# Fitting a minibinder to a Cellulomonas polyketide cyclase family protein

The surface this binder covers is a stretch of strands bordered by loops and helices, offering hydrophobic side chains for packing and exposed backbone for hydrogen bonding. It belongs to a polyketide cyclase/dehydrase/lipid transport protein from an unclassified Cellulomonas. The binder has 68 residues, arranged as an N-terminal loop and three helices.

Target sequence: MTLSMGTARWYEKLESRWGARQNPVAPPAPDLSPIQTHAARDVAASRADVWAAYTTHGCDDEAGWCQHIVGAPTSGVGARHVHLGEEAPPYGLRTVVYVEVVAQQEGHWITLQAHAGAWDHEETWQFTDTGDGRTTVTITGRHRRPHLPERSDVLRSTLHQVALTALDGLADRVEGRA

Starting binder: MIIPYGDDKEYTIENLVSVAFYVFKATDNKKQIRKIVKVVFKQLKKIDDEKIIDKAVKKLKKLKKKYS

Predicted starting complex, target first:
């Protein structure tokens, strides 16, 4: 793609704001009404099986474009990848998302930080035995962006639905639904 | 995961460009950096606004050169 180069002033302002927002991934964002989401689903499989299904759904296997970051682990703390989300209106863009595993207890929970530009979020997946060979899977998310206009309720509903869809997908893979 | 971009073209471009920034911080592998920047360019083409895309391309080229 060859495009005419526009004014550098606009780009320099974007670069300044972009750098500031991207560097402080976790710590200093004291503001501000982060959007919180919580979703849970019961799955008819053992915790070990559900964990294995979650962790073996590989970046390279399926569906969308995904790349493990060269030089980082492909699993466990420090694992990093970039992937494309689904196409979204109005432009048919696929979200480009950078993801890092920041903490986990193998078989029990895993915390991811994800960045899609100025949008930051952190989500934790928890896998809890509920007896009778079943597992409850819980996703808790906190979503933040600088200058978030107040559309929190609309965004929360959308993000909640995304989490429910992710839980259904995991359950389908484990329970062998066809 | 889906992140809503909405109708704001400048916000959308800002988000697309900044993912490349995280990649540049996360790896020294020039081949992978170029590959990911190329993916970002493909998404930028969908916006179909040459003026704003020119600004984003200039930014991405600066970042690509810095990490080449």
């Amino acid at each position: 793609m060859t495009l005419s180069m526009g004014t550098a002033r606009w780009y320099e302002k974007l670069e300044s704001r972009w750098g500031a927002r991207q560097n402080p991934v976790a710590p200093p964002a004291p503001d501000l009404s982060p959007i919180q989401t919580h979703a849970a689903r019961d799955v008819a499989a053992s915790r070990a099986d559900v964990w294995a299904a979650y962790t073996t759904h590989g970046c390279d296997d399926e569906a969308g474009w995904c790349q493990h970051i060269v030089g980082a682990p492909t699993s466990g703390v420090g694992a990093r990848h970039v992937h494309l989300g689904e196409e979204a209106p109005p432009y048919g863009l696929r979200t480009v998302v950078y993801v890092e595993v920041v903490a986990q207890q193998e078989g029990h929970w895993i915390t991811l930080q994800a960045h899609a530009g100025a949008w930051d979020h952190e989500e934790t997946w928890q896998f809890t035995d509920t007896g009778d060979g079943r597992t409850t899977v819980t996703i808790t998310g906190r979503h933040r962006r600088p200058h978030l206009p107040e559309r929190s309720d609309v965004l929360r509903s959308t993000l909640h639905q995304v989490a429910l869809t992710a839980l259904d997908g995991l359950a389908d893979r484990v329970e062998g639904r066809a | 995961m889906i992140i809503p971009y909405g109708d704001d073209k400048e916000y959308t471009i800002e988000n697309l460009v900044s993912v490349a920034f995280y990649v540049f911080k996360a790896t020294d592998n020039k081949k992978q950096i170029r590959k990911i920047v190329k993916v970002v360019f493909k998404q930028l083409k969908k916006i179909d606004d040459e003026k704003i895309i020119d600004k984003a391309v200039k930014k991405l080229k600066k970042l690509k050169k810095k990490y080449s």

Every structure and outcome here is computed rather than measured, with each effect judged by comparing how the predicted interfaces score. Each trial alters the current lead, meaning the best design so far.

## The second and third helices

What does K58R do in the binder's third helix? It scores level with the starting design and is not kept. Neither lysine nor arginine makes steady contact here, and both are positively charged. The binder shifts and sheds some packing elsewhere, at no evident cost.

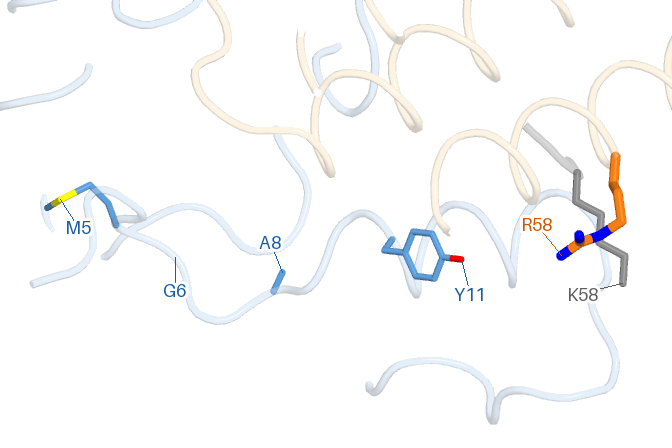
K58R, with the old side chain in gray, the new one in orange, and target Met5, Gly6, Ala8 and Tyr11 in blue. Each close-up shows one of several predicted models, with close polar atoms joined by dashes; the text counts only contacts that most of the models share.

How does Q43D fare in the second helix? It comes out behind in the prediction, so glutamine stays. Binder Gln43 rests against target Arg94 and hydrogen-bonds to its backbone. Aspartate keeps that bond, but packs against target Leu93 instead and brings a negative charge near target Glu87. Repulsion and shorter reach are plausible causes.

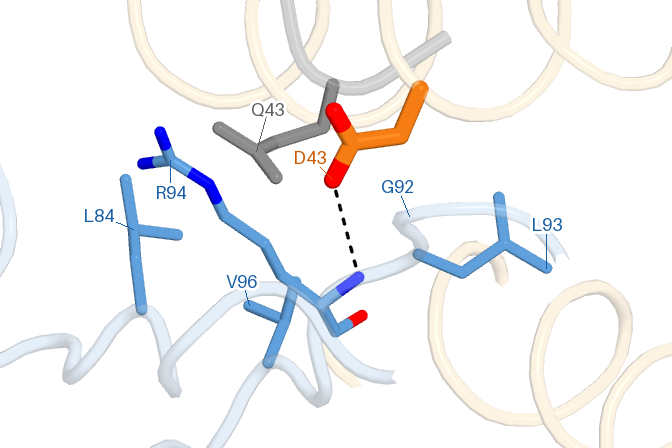
Q43D beside target Leu84, Gly92, Leu93, Arg94 and Val96.

What follows from K59Q in the third helix? The prediction is essentially unchanged, and the starting design stands. Binder Lys59 lies against target Glu15 and Trp18, whereas glutamine finds no lasting partner. Those contacts seem dispensable, although rearrangements elsewhere may offset their loss.

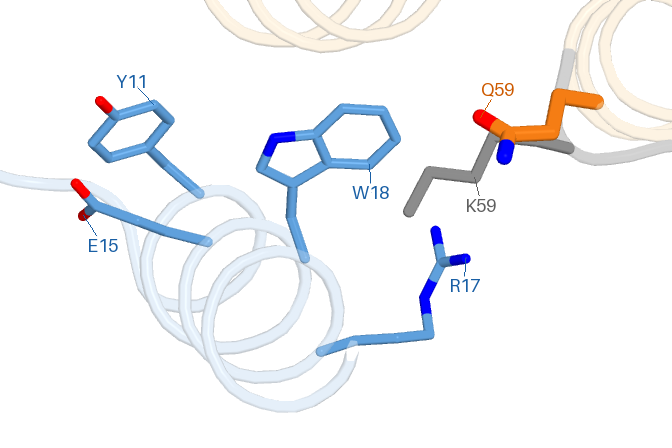
K59Q with target Tyr11, Glu15, Arg17 and Trp18.

## The N-terminal loop and the helical face

What happens when Y5F removes a hydroxyl from the binder's N-terminal loop? The result is a better predicted binder and becomes the current lead. Tyrosine lies against target Leu93 and Thr95, while phenylalanine, in a shifted pose, meets target Trp119, Leu148, Leu155 and Thr158. This largely hydrophobic patch probably suits a ring with no polar group to bury. Binder Asn15 also gains a hydrogen bond to the backbone of target Val96.

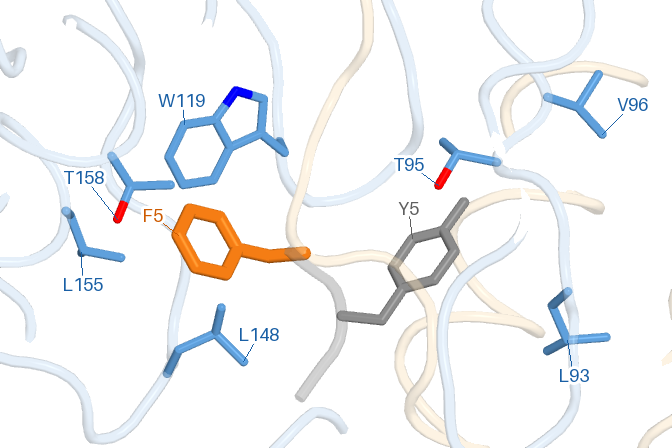
Y5F among target Leu93, Thr95, Trp119, Leu148, Leu155 and Thr158.

How do M1K and Y22N work together? The pair scores below the current lead and is dropped. Binder Met1 loses its packing against target Val162, with lysine only grazing target His83. In the first helix, Asn22 still reaches target Tyr98 but lacks tyrosine's contact with target His115. Both changes give up packing, so either could be responsible.

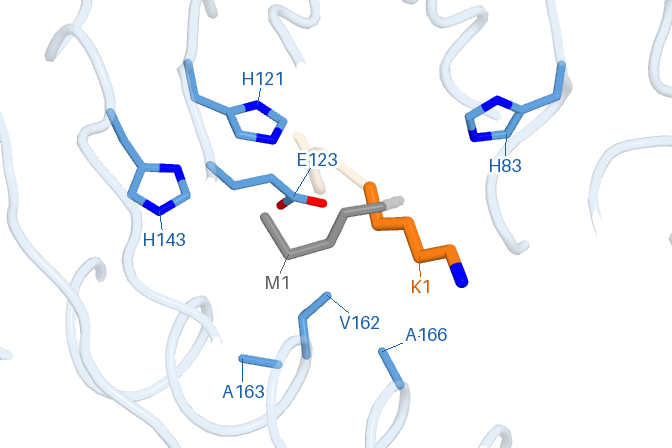
M1K with target residues including His83, His121 and Val162.

Does combining K25R with I47M matter? The combination is computed to be neutral and is not adopted. Arginine at binder position 25 loses lysine's contact with target Leu3. In the second helix, Met47 keeps target Leu93 and adds Tyr91, suggesting that this loop accepts either hydrophobic side chain.

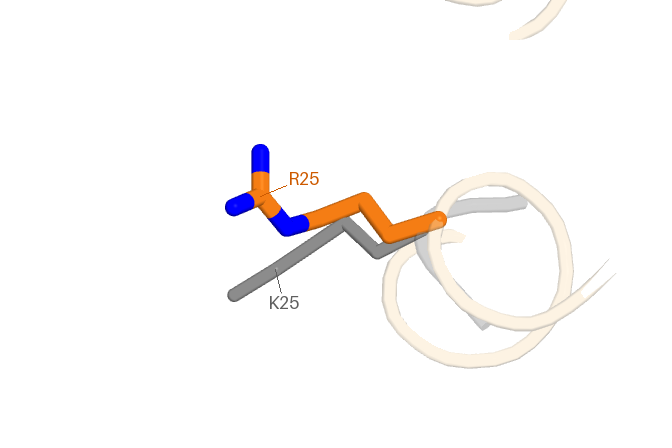
K25R, with the old binder laid onto the new pose and no target residue near enough to draw.

What comes of F21M and V23W in the first helix, plus K55Y in the third? The design falls far behind in the prediction and is discarded. Beforehand, binder Phe21 touches target Tyr11, binder Val23 skims target Val82 and Tyr98, and binder Lys55 has no regular partner. The variant cannot be placed reliably, so its contacts are unknown. Tryptophan might crowd the target's strands, but that change is not tested alone.

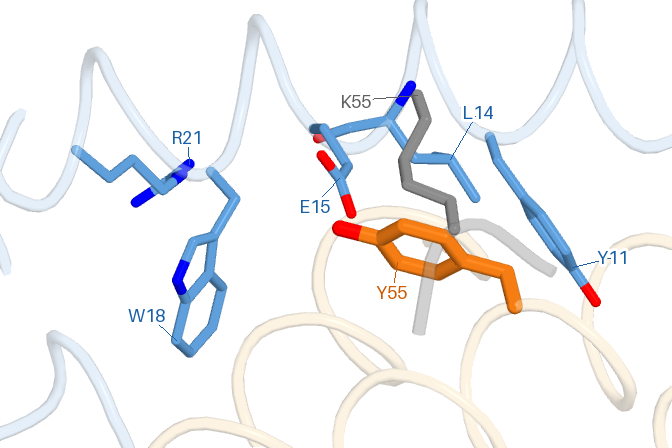
K55Y with target Tyr11, Leu14, Glu15, Trp18 and Arg21.

Where do M1S, I2H and T12Y leave the design? It outperforms the current lead in silico, and all three changes carry forward. In the first helix, Tyr12 keeps threonine's contact with target Leu93 and also reaches target Arg94, hydrogen-bonding to its backbone. Binder Ser1 and His2 make only glancing contacts, where their predecessors packed against target Val162 and Gly85. Elsewhere, binder Val19 gains target Val82 and Tyr98. Tyrosine's reach is an appealing explanation, though the credit belongs to the set.

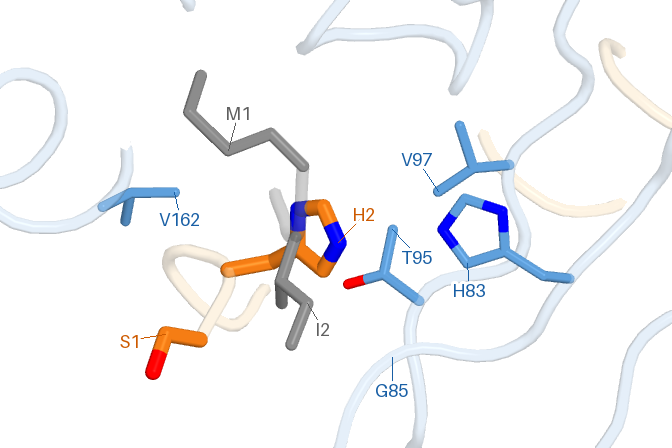
I2H and M1S near target His83, Gly85 and Val162, with the old binder laid onto the new pose.

## The first helix and the target's central loop

What is the effect of N15T, F21M and N29I? They score far below the current lead and are rejected. Binder Asn15 hydrogen-bonds to the backbones of target Val96 and Ala116, while the shorter threonine merely touches Ala116. Binder position 21 has no steady contact either way, and position 29 stays against target Val70. The lost bonds are the likeliest cause, although binder Thr27 also loses its bond to the target's Val70 backbone.

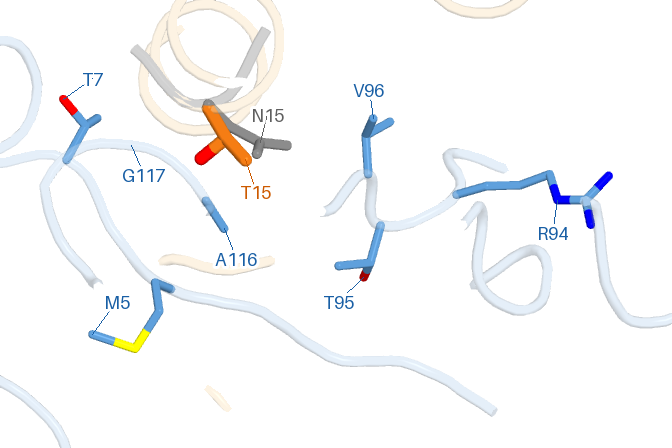
N15T with target residues including Thr95, Val96, Ala116 and Gly117.

How about D8N together with L16Y? This pair comes out ahead in the prediction and joins the current lead. Binder position 8 has no stable partner before or after. Tyr16 retains leucine's packing against target Val96 and takes over from binder Tyr12 in touching target Arg94 and bonding to its backbone. Tyrosine may suit the site because it offers both a ring and a hydroxyl. As the pose shifts, binder His2 also settles against target Leu84 and Gly85.

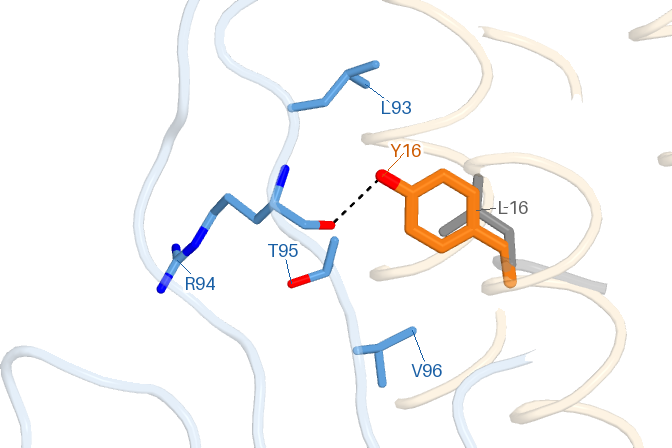
L16Y beside target Leu93, Arg94, Thr95 and Val96.

What do I3M, Y12L and A56Y bring? They make a poorer predicted binder, so none is kept. Binder Met3 holds on to target Trp119 but trades Leu159 for Gly85 and Thr95. Binder Leu12 keeps target Leu93 and loses Thr95, while position 56 stays out of the interface. Binder His2 also loses hydrogen bonds, so a displaced N-terminal loop may contribute.

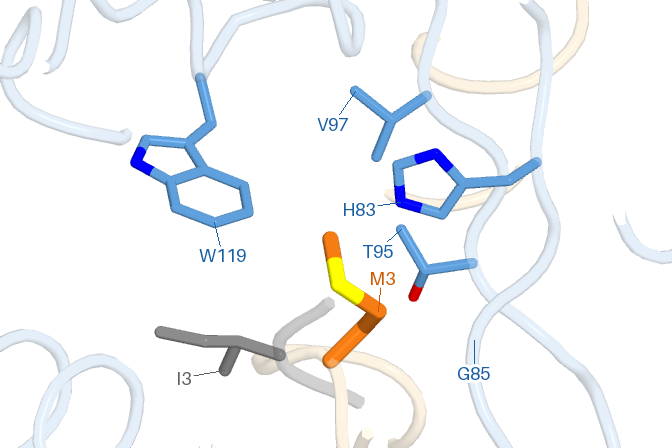
I3M near target Gly85, Thr95 and Trp119, with the old binder laid onto the new pose.

## Along the N-terminal loop

Does P4Y alter the picture? It roughly ties with the current lead, and proline remains. Both side chains lie against target Ala88, so the larger ring finds no new partner. Elsewhere, binder Phe5 gains packing with target Trp119, while binder Tyr16 loses packing with target Arg94.

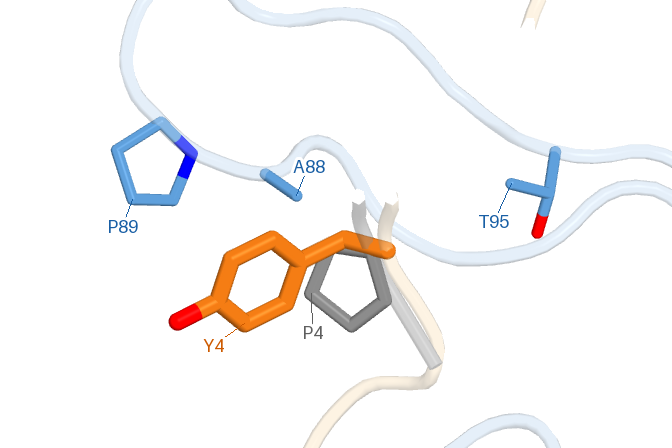
P4Y next to target Ala88, Pro89 and Thr95.

What if I3V shortens the neighboring side chain? There is little difference in silico, and isoleucine is retained. Valine still touches target Trp119 but no longer reaches target Leu159, suggesting that a smaller hydrophobic residue is enough here.

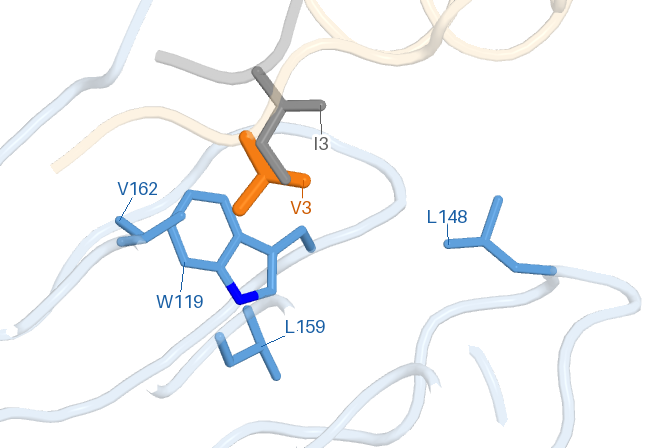
I3V with target Trp119, Leu148, Leu159 and Val162.

How does the design respond to H2M, I13L and E14N? It scores about the same, leaving the current lead in place. Binder His2 hydrogen-bonds to target His83, Thr95 and the Gly85 backbone, whereas methionine only brushes target Trp119 and Val162. Binder position 13 has no steady contact, and Asn14 exchanges glutamate's packing against target Gly117 for a bond to the Ala118 backbone. New contacts may compensate, or histidine may matter less than its bonds suggest.

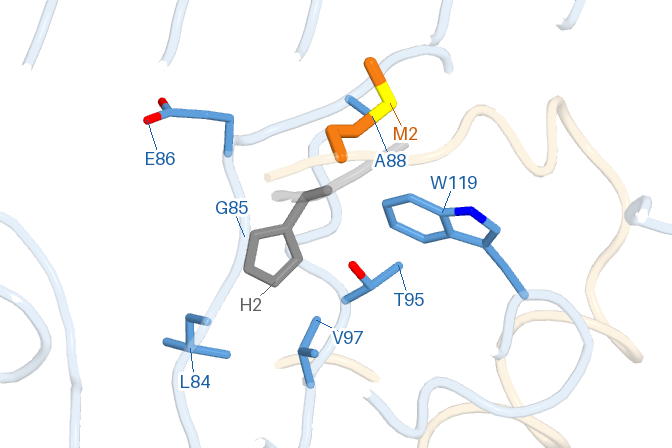
H2M among target Leu84, Gly85, Thr95, Val97 and Trp119.

## The second helix and the target's central loop

What results from N8S with Q43K? The pair is computed to be strongly unfavorable and is set aside. Binder Ser8 just grazes target Tyr91, where asparagine had no partner. Binder Lys43 moves to target Leu84, giving up glutamine's packing and backbone bond at target Arg94. Since Q43D alone also scores lower, position 43 is the likelier cause.

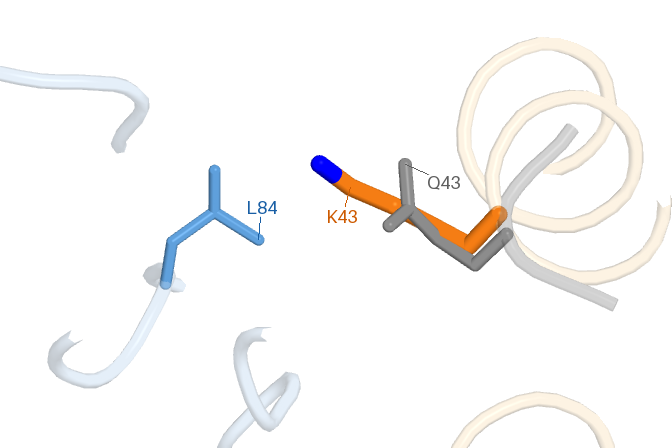
Q43K near target Leu84, with the old binder laid onto the new pose.

And what of Y22K, Q43N and K46W? Together they underperform by a wide margin in silico and are not kept. Binder Lys22 still touches target Tyr98 and His115, but the shorter amide of binder Asn43 loses the bond to target Arg94. Binder Trp46 keeps target Leu93 while forfeiting lysine's salt bridge with target Glu87 and its bond to the Gly92 backbone. Losing these polar links probably loosens the second helix, though no single change is isolated.

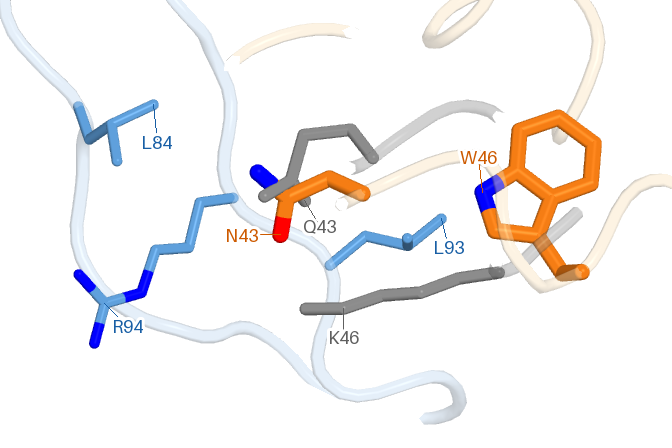
K46W and Q43N near target Leu84, Leu93 and Arg94, with the old binder laid onto the new pose.

## Where the N-terminal loop meets the first helix

How do H2F, Y12Q and K55H compare with the current lead? They come out behind in the prediction and are dropped. Phenylalanine lacks histidine's hydrogen-bonding nitrogens and finds no steady contact at binder position 2. Binder Gln12 keeps target Leu93 and bonds to Thr95, while position 55 remains unengaged. Because the design containing H2M holds level, histidine's loss may not be the whole explanation. Packing lost by binder Ile3 and Asp7 could also count.

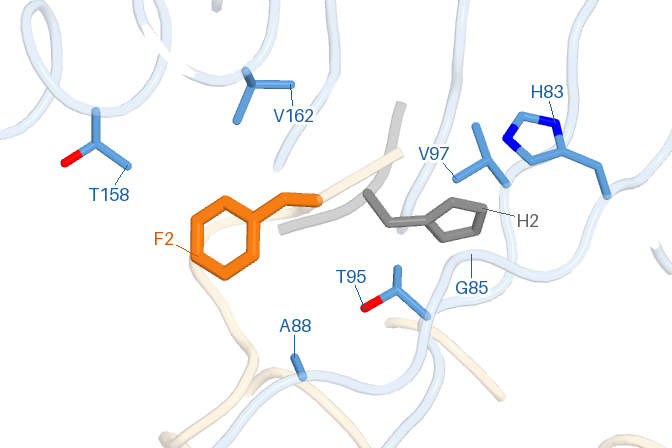
H2F with target residues including His83, Gly85, Thr95 and Val97.

What happens with F5R, E10Y and L63V? The variant is a poorer predicted binder, so the current lead stands. Binder position 5 moves from target Thr95 to Leu148, position 10 moves from target Trp10 to Gln22, and position 63 makes no steady contact. Binder His2 also lets go of target His83 and Leu84. Arginine's charge may sit badly beside hydrophobic residues, but the other changes could share the blame.

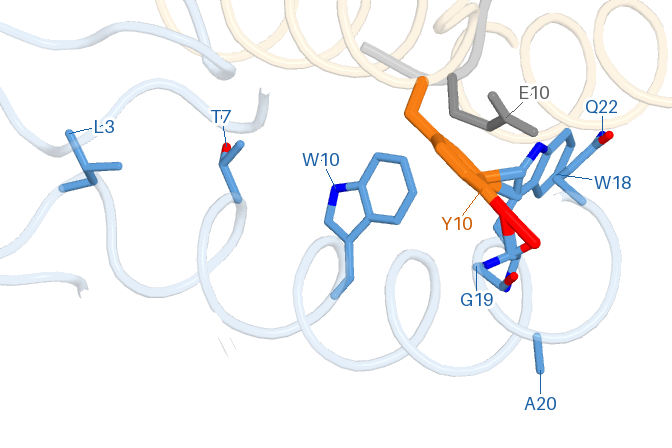
E10Y with target residues including Trp10, Trp18 and Gln22.

## The whole interface

The best design carries M1S, I2H, Y5F, D8N, T12Y and L16Y. It scores far above the starting design, and its interface is predicted with confidence.

Final binder: SHIPFGDNKEYYIENYVSVAFYVFKATDNKKQIRKIVKVVFKQLKKIDDEKIIDKAVKKLKKLKKKYS

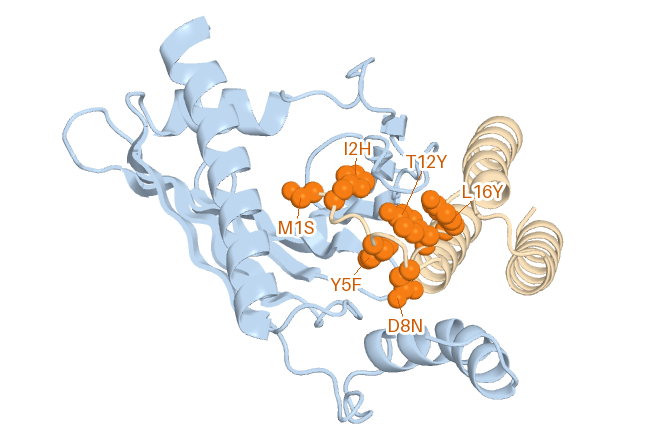
The final complex, with the target in pale blue, the binder in pale orange and side chains that differ from the start as orange spheres.

What does this target want from a binder? The predictions favor side chains that can hydrogen-bond to its exposed backbone. Binder Asn15 bonds to target Val96 and Ala116, binder Tyr16 and Gln43 to target Arg94, and binder Lys46 to target Gly92 while pairing with Glu87. Binder Tyr11, Thr27 and Gln32 make similar bonds, though no trial varies them.

Around these bonds, the predictions favor hydrophobic and aromatic packing: phenylalanine at binder position 5, isoleucine or valine at 3 against target Trp119, and tyrosines at 12 and 22 against target Leu93 and Tyr98, respectively. Binder Val19 and Val23 cover the target's strands. Binder His2 is well connected but apparently replaceable in some settings, and the third helix makes no steady contact in the final model.

The predictions argue most consistently against shortening or charging binder Gln43. With less certainty, because these changes come in groups, they also disfavor threonine at binder position 15, tryptophan at 23 or 46, and a positive charge at 5.